The target is a Cupin 2 conserved barrel domain protein from the Patescibacteria group, and the sequence used may be a single domain of it.

Target sequence: MHEPAPEELWRRKLVDEGFDNVYIWRDAPHAEYHDHSHPFTSAHIILDGEMRVVSEKEGRILRPGDRMDVIAGTIHSVAMGDEGCRYIVAEKH

The site spans several strands and neighboring loops. Target Y23, W25 and Y33 form an aromatic patch, beside a pocket lined by H36, H44, M51, V78 and Y87. Nearby, R26 lies among the acidic D27, D48 and E83. The binder is an antibody Fv, and numbering is sequential along each chain.

Starting heavy and light chains: VH: EVQLVQSGAEVKKPGESLKISCKGSGYDFKGYYIGWVRQMPGKGLEWMGIIYPKDSDTRYSPSFQGQVTISADKSISTAYLQWSSLKASDTAMYYCARSKDSPFALDFWGQGTLVTVSS VL: DIVMTQSPDSLAVSLGERATINCKSSQSIFHSLSGKYPLAWYQQKPGQPPKLLIYWASTRASGVPDRFSGSGSGTDFTLTISSLQAEDVAVYYCQQGFFMLLTFGQGTKVEIK

Predicted starting complex, target first:
Amino acid sequence: MHEPAPEELWRRKLVDEGFDNVYIWRDAPHAEYHDHSHPFTSAHIILDGEMRVVSEKEGRILRPGDRMDVIAGTIHSVAMGDEGCRYIVAEKH
Amino acid sequence: EVQLVQSGAEVKKPGESLKISCKGSGYDFKGYYIGWVRQMPGKGLEWMGIIYPKDSDTRYSPSFQGQVTISADKSISTAYLQWSSLKASDTAMYYCARSKDSPFALDFWGQGTLVTVSS
Amino acid sequence: DIVMTQSPDSLAVSLGERATINCKSSQSIFHSLSGKYPLAWYQQKPGQPPKLLIYWASTRASGVPDRFSGSGSGTDFTLTISSLQAEDVAVYYCQQGFFMLLTFGQGTKVEIK
């Protein structure tokens, strides 16, 4: 008997919130994503490692268990920590 | 410099087991994915699966799920691909490759291991 | 499963002329957090392992001549060799890496006309 993985619990919650595309992603140490936006809202939940996100001129460091949503059209940039980062992405189309 | 060195060519019979290896050097082995790619004689590239050696997170192509086992021993910077019972259709070149950063681009490739399975 | 379809299957181009290879994905491979497409191109010469040319659809890998360029968006991607050289004779593959599930296109053989 295995307890549900953290990502399975989050997937159920995110589907209940109206997200329709949920997947897991892992980035290498120090990976960087420069300013960009997209026309749909996305949610991000950190599973392992660390991610720094800059959105609307405000930066946050996200650690396992932290959640950050990017509202449709919001410009954001990202940098991964020394151990990389594994996270859930959910999209609301 | 990054290197991936694979174990030597194998000649096997159907039903035999096999474990081939891929040893990485020149980088922090456990912090990057290692993927396995099959190329059958005269055919294209087929992704088999990928492993993150630090935590052994492993993902298989649906075509290879249950057909092979991918593993790693991060203490000796080595990834493995293994079969419990080879088939003649497993005759192919097998490459290991390192995933480059986030887009899962395979930026460093081993030299390949030719596996020949025939009766 | 995301299917990657290349066209053409083979291509003959005169030295110094432009070669164009297309790759189409069966569904979007847009990675929202990066704003990019995890789409790579590889070159494979006979008897050699593949060599990475392009990643993130348009970023040239280190040491790759600038005659190689990648472009595209949505589901349609292109590899361009602006002036074909003799050493560019090879099979070219596109590959998507969305959600850690990689798939290759079937390959395009490029030859000198």

Initially, the heavy chain surrounds target R26 with Y33, Y52, D55 and D57. The light chain covers the aromatic patch, and its CDR-L1 places L33 in the pocket. All structures here are predicted, and every verdict on binding is computed from their interfaces rather than measured.

The heavy Y33W mutant is less likely to bind than the starting design, by the model. In CDR-H1, the tyrosine both packs against target R26 and hydrogen bonds to it. Tryptophan keeps the packing but loses the bond, suggesting that a larger ring does not make up for the missing hydroxyl.

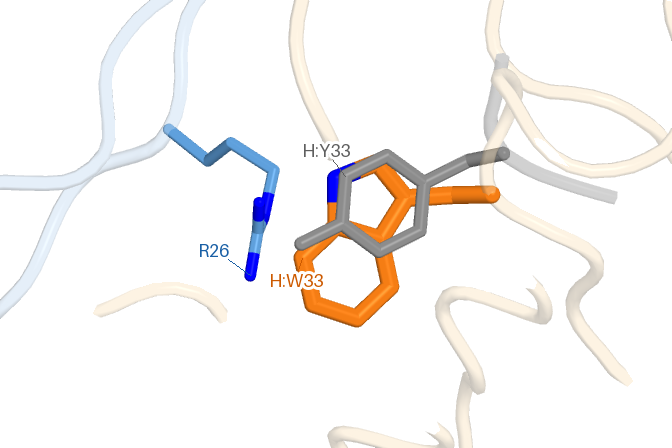
Heavy Y33W beside target R26, with the old side chain in gray, the new one in orange and target residues in blue. Each close-up shows one of several predicted models, with close polar atoms joined by dashes; some don't hold up in repeat predictions, and the text doesn't count them.

Heavy S102D is predicted to be strongly deleterious. This CDR-H3 serine hydrogen bonds to target D27, whereas the mutant has no reliable docked structure. Placing one carboxylate beside another plausibly turns an attraction into a repulsion.

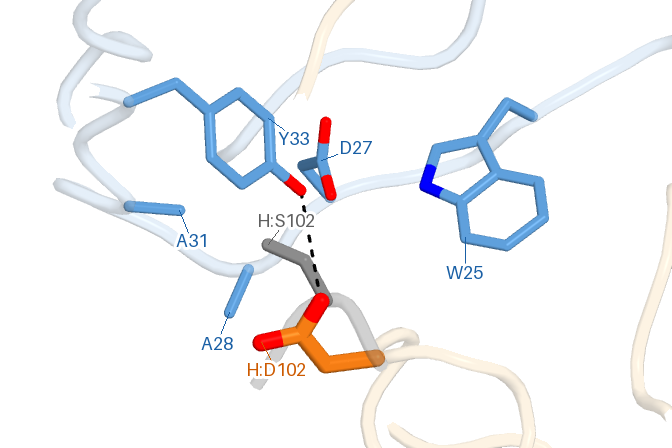
Heavy S102D with target W25, D27, A28, A31 and Y33.

Combining heavy Y33K and Y52L makes binding much less likely, by the model. Both tyrosines originally lie against target R26, and without them the complex cannot be placed with confidence. Removing rings that suit a flat guanidinium group and adding a positive charge beside it could each contribute.

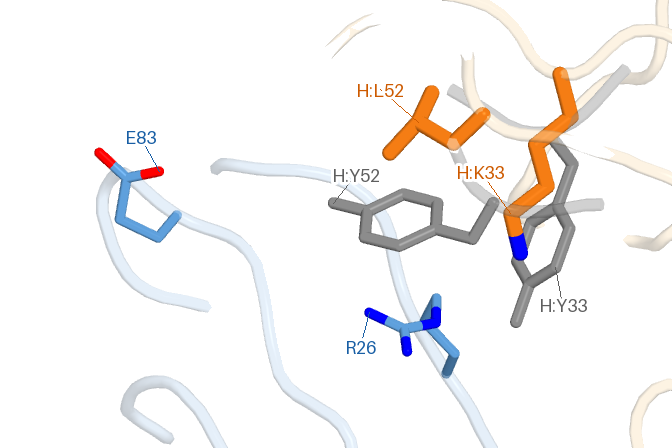
Heavy Y33K and Y52L with target R26 and E83.

For light W56F, the predicted effect is strongly deleterious. The CDR-L2 tryptophan rests against target W25 and Y33, but the phenylalanine mutant yields no dependable pose. Aromatic character alone seems insufficient, perhaps because the broader indole is needed to span both target rings.

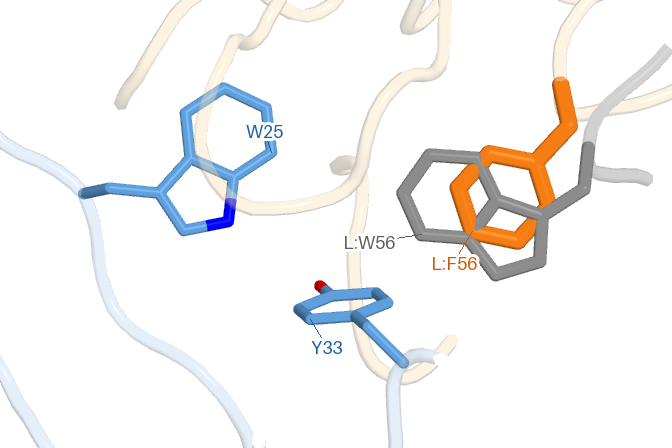
Light W56F with target W25 and Y33.

Heavy G31Y together with Y52H is predicted to be beneficial, and this mutant becomes the best design so far. The CDR-H1 glycine only grazes target P29, while tyrosine packs on P29 and E83 and hydrogen bonds to E83. In CDR-H2, histidine retains the packing on target R26 and adds a hydrogen bond to it. Heavy K54 gains a salt bridge to target D48, although R26 loses its hydrogen bond with heavy Y33 and its salt bridge with heavy D57. Filling unused space at the edge may help, but the two mutations cannot be credited separately.

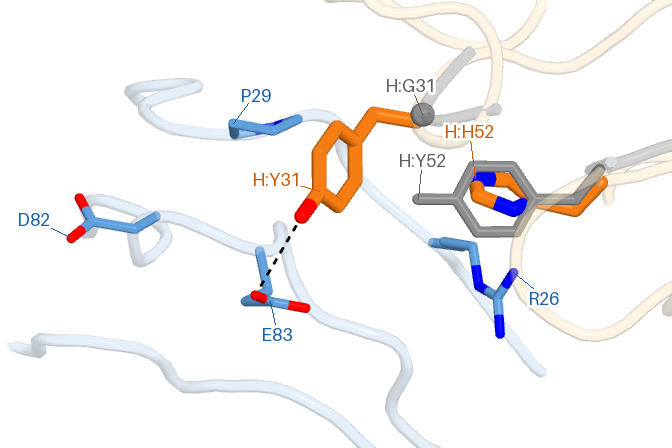
Heavy G31Y and Y52H with target R26, P29, D82 and E83.

With light F30L and G97Y, the binder is less likely to bind than the best design so far, by the model. Light F30 packs on target H38 and F40, and light G97 skims W25, but neither replacement holds a steady contact. The binder shifts, bringing light L33 against target H38 and F40 while light H31 loses its packing on target Y23 and Y33. Either the lost ring or the added bulk could drive this rearrangement.

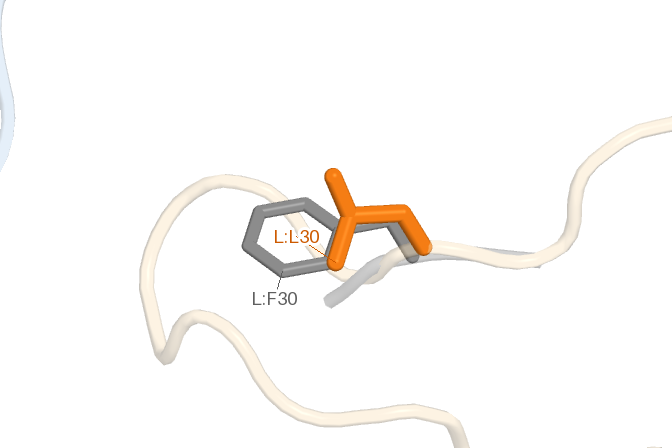
Light F30L, with the old binder laid onto the new pose and no target residue close enough to be drawn.

Heavy D101K is predicted to be neutral and is not kept. The CDR-H3 aspartate has only glancing contact with target D27, A28 and A31. The lysine packs on both alanines and forms a backbone-to-backbone hydrogen bond with A28. These additions bring no clear gain, and reversing the charge produces no salt bridge to D27.

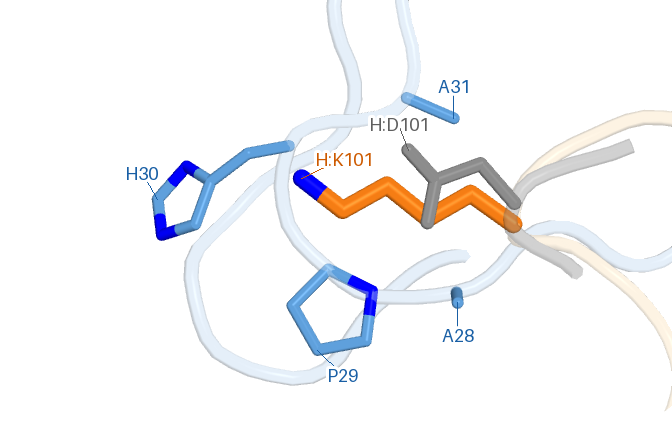
Heavy D101K with target A28, P29, H30 and A31.

On its own, light G97F is predicted to be deleterious. The new CDR-L3 ring packs on target W25, which glycine hardly reaches, but light M100 loses its own packing there. Heavy D57 regains its salt bridge to target R26 without rescuing the mutant. As with the earlier tyrosine, a large ring may disturb a loop that is better served by glycine.

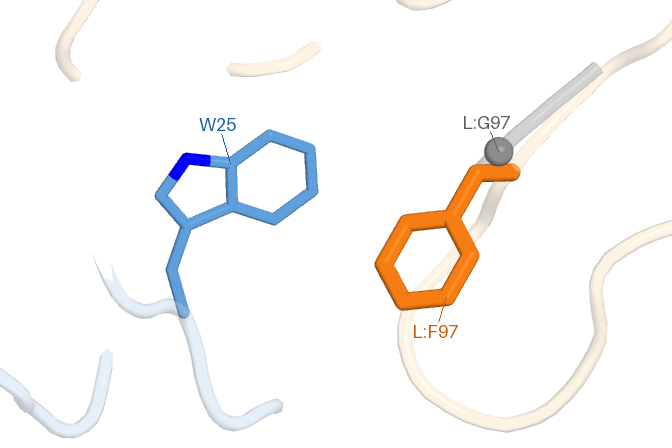
Light G97F beside target W25.

The mutant carrying heavy Y33Q and light S34Q is far less likely to bind, by the model. Heavy Y33 packs on target R26 and light S34 on target Y33, and with glutamine at both positions no convincing complex emerges. Loss of the heavy-chain ring or crowding in CDR-L1 could be responsible.

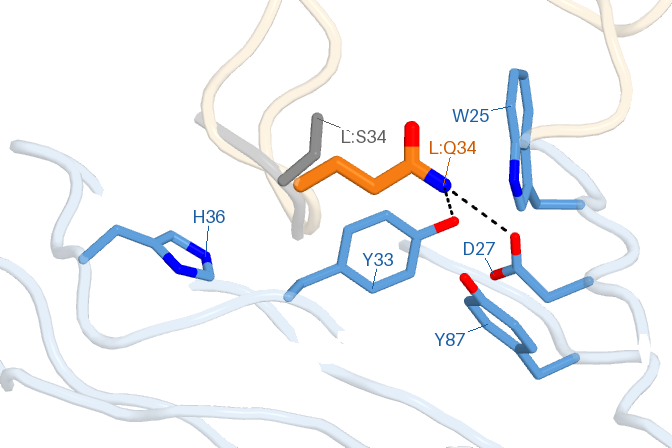
Light S34Q with target W25, D27, Y33, H36 and Y87.

Light F99A is predicted to be beneficial and is carried forward into the best design so far. Alanine at this CDR-L3 position still packs on target Y23, as phenylalanine did. Light S32 gains a backbone hydrogen bond to that tyrosine but loses its packing on target E91, and heavy H52 loses its hydrogen bond to target R26. The smaller side chain may let the light-chain loops settle more comfortably around Y23.

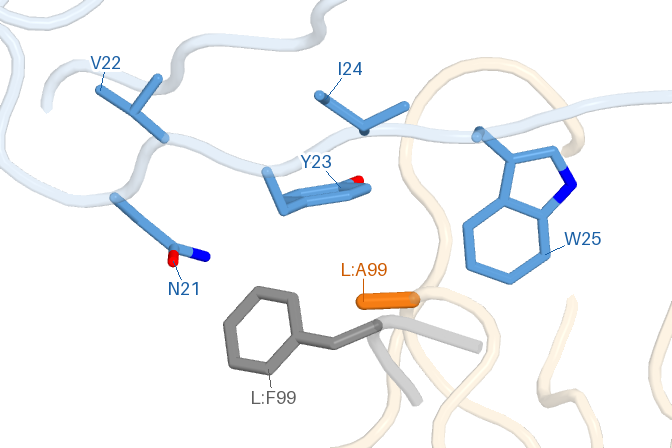
Light F99A with target N21, V22, Y23, I24 and W25.

In this new background, heavy D101K again has a neutral predicted effect and is left out. Lysine turns the faint contacts with target A28 and A31 into packing, this time without the backbone hydrogen bond. The repeated result suggests that charge at this peripheral position matters little.

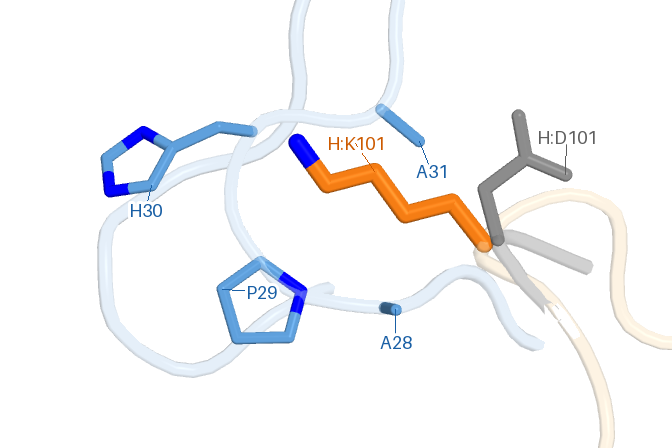
Heavy D101K with target A28, P29, H30 and A31.

Pairing light P38L with A99I is predicted to be strongly deleterious. Leucine packs on target W25 as proline did, and isoleucine packs on target Y23 as alanine did, while heavy P103 loses its packing on target R26. The contacts do little to explain so large a drop. Proline may help shape CDR-L1, or the branched isoleucine may fit poorly.

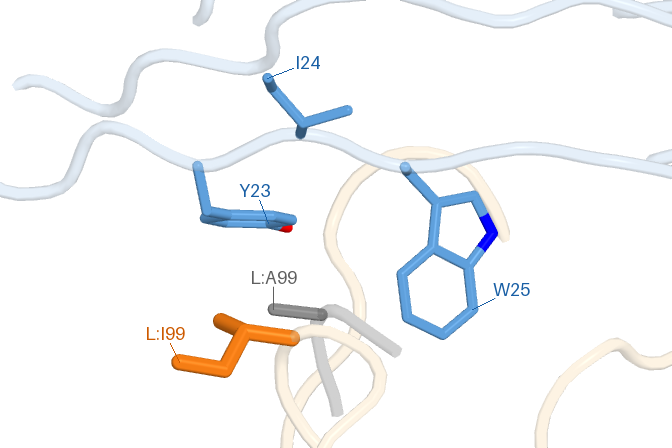
Light A99I with target Y23, I24 and W25.

Heavy D101G with light F98P leaves the binder much less likely to bind, by the model. The glycine, like the aspartate, hardly meets the target. In CDR-L3, phenylalanine packs on target Y23 and W25, whereas proline retains only W25. Packing also disappears between light A99 and target Y23, heavy F104 and target W25, and heavy P103 and target R26. Both mutations alter backbone freedom, so either could distort the central loops.

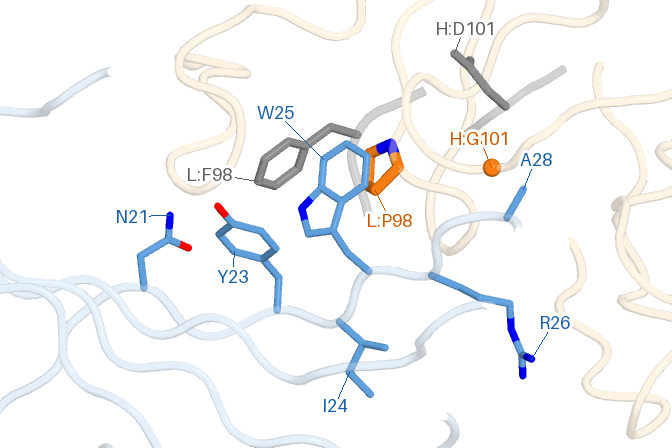
Light F98P and heavy D101G with target N21, Y23, I24, W25, R26 and A28.

The light S34G mutant is more likely to bind, by the model, and takes over as the best design so far. Serine packs on target Y33, while glycine only brushes Y33 and H36. The gains appear elsewhere: light H31 hydrogen bonds to target Y23 and packs on Y87, and heavy H52 recovers its hydrogen bond to target R26. Removing the side chain may give CDR-L1 the room or flexibility to seat its other residues better.

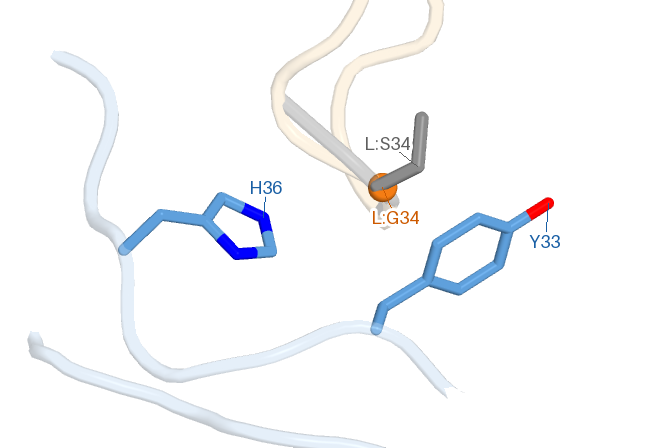
Light S34G with target Y33 and H36.

Together, heavy D57E and light F98Y are predicted to be neutral, and neither is adopted. The CDR-H2 aspartate scarcely reaches target R26 and R86, but the longer glutamate forms salt bridges with both. The tyrosine preserves packing on target Y23 and adds a hydrogen bond to N21, while light S32 loses its backbone bond to Y23. The new polar contacts may only repay the cost of displacing water.

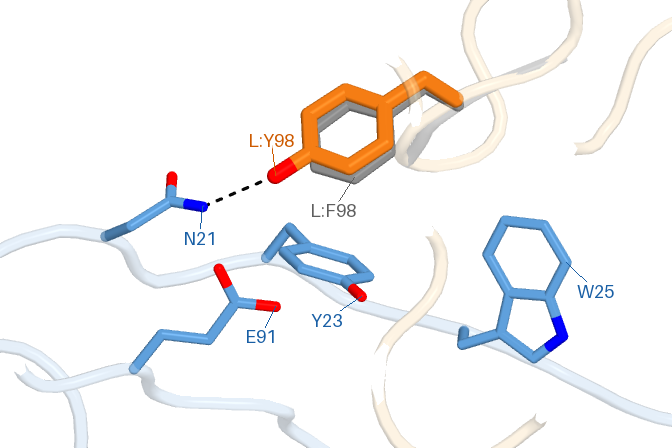
Light F98Y with target N21, Y23, W25 and E91.

Light F98Y alone is also neutral in the prediction and is set aside. Its ring packs on target Y23 as before, and its hydroxyl again reaches N21. Either aromatic residue therefore appears acceptable, and comparison with the preceding mutant implies that heavy D57E adds little.

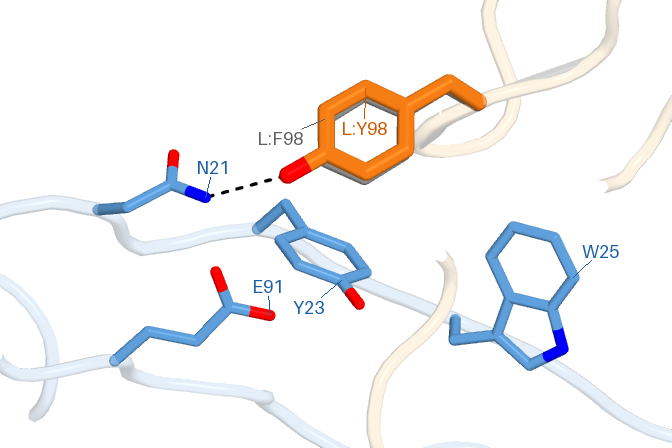
Light F98Y with target N21, Y23, W25 and E91.

A strongly deleterious effect is predicted for heavy D57G combined with light L33G. Heavy position 57 goes from marginal contact to no steady contact. Light G33 keeps the backbone hydrogen bond to target H36 but loses the leucine's packing on H44, M51, V78 and Y87. Neighboring light S32 also loses its bond to target H36 and its packing on H38. The emptied pocket is the more plausible cause, although the mutations are not tested apart.

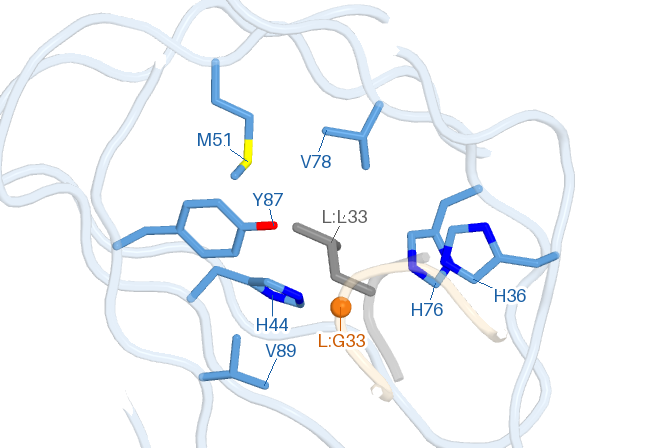
Light L33G with target H36, H44, M51, H76, V78, Y87 and V89.

Heavy Y32F with D57T makes binding less likely, by the model. The CDR-H1 tyrosine packs on target A28 and P29, whereas phenylalanine only grazes A28. Threonine, like aspartate, stays at the fringe of target R26. Heavy K54 loses its salt bridge to target D48, and light H31 its hydrogen bond to target W25. Either mutation could underlie this loosening.

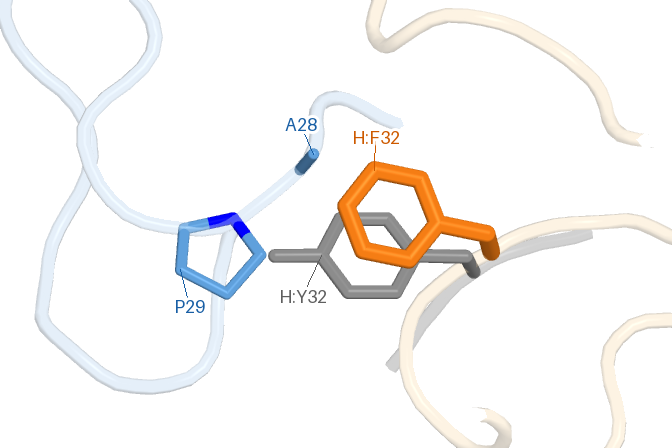
Heavy Y32F with target A28 and P29.

The best design overall carries heavy G31Y and Y52H with light F99A and S34G. Its interface is confidently predicted, and by the model it is far more likely to bind than the starting design.

Final heavy and light chains: VH: EVQLVQSGAEVKKPGESLKISCKGSGYDFKYYYIGWVRQMPGKGLEWMGIIHPKDSDTRYSPSFQGQVTISADKSISTAYLQWSSLKASDTAMYYCARSKDSPFALDFWGQGTLVTVSS VL: DIVMTQSPDSLAVSLGERATINCKSSQSIFHSLGGKYPLAWYQQKPGQPPKLLIYWASTRASGVPDRFSGSGSGTDFTLTISSLQAEDVAVYYCQQGFAMLLTFGQGTKVEIK

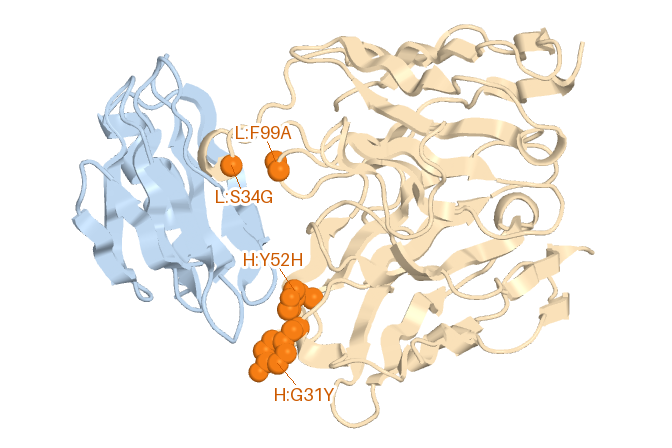
The whole final complex, with the target in pale blue, the binder in pale orange and side chains that differ from the start as orange spheres.

The predictions favor a binder that fills the target's pocket with a hydrophobic side chain, here light L33, while the CDR-L1 backbone hydrogen bonds to target H36. Across the aromatic patch they favor tryptophan at light 56, histidine at light 31 and phenylalanine or tyrosine at light 98, supported by light P38 and heavy F104. Light F30 covers target H38 and F40. Small residues are preferred among these larger ones: glycine at light 34 and 97, and alanine at light 99.

Around target R26, the favored arrangement has tyrosine at heavy 33, histidine at heavy 52 and an acidic partner at heavy 55. Heavy Y31 and Y32 cover target P29, and heavy K54 pairs with target D48 and E83. Support for many of these choices comes from modelled contacts or paired mutations rather than isolated changes.

The predictions argue against an acid at heavy 102 near target D27, a smaller ring at light 56, tryptophan at heavy 33 and a bulky ring at light 97. Extra contacts from heavy 57, heavy 101 or a hydroxyl at light 98 bring no clear predicted benefit, so preserving the fit of the central loops appears to matter more than adding contacts at the rim.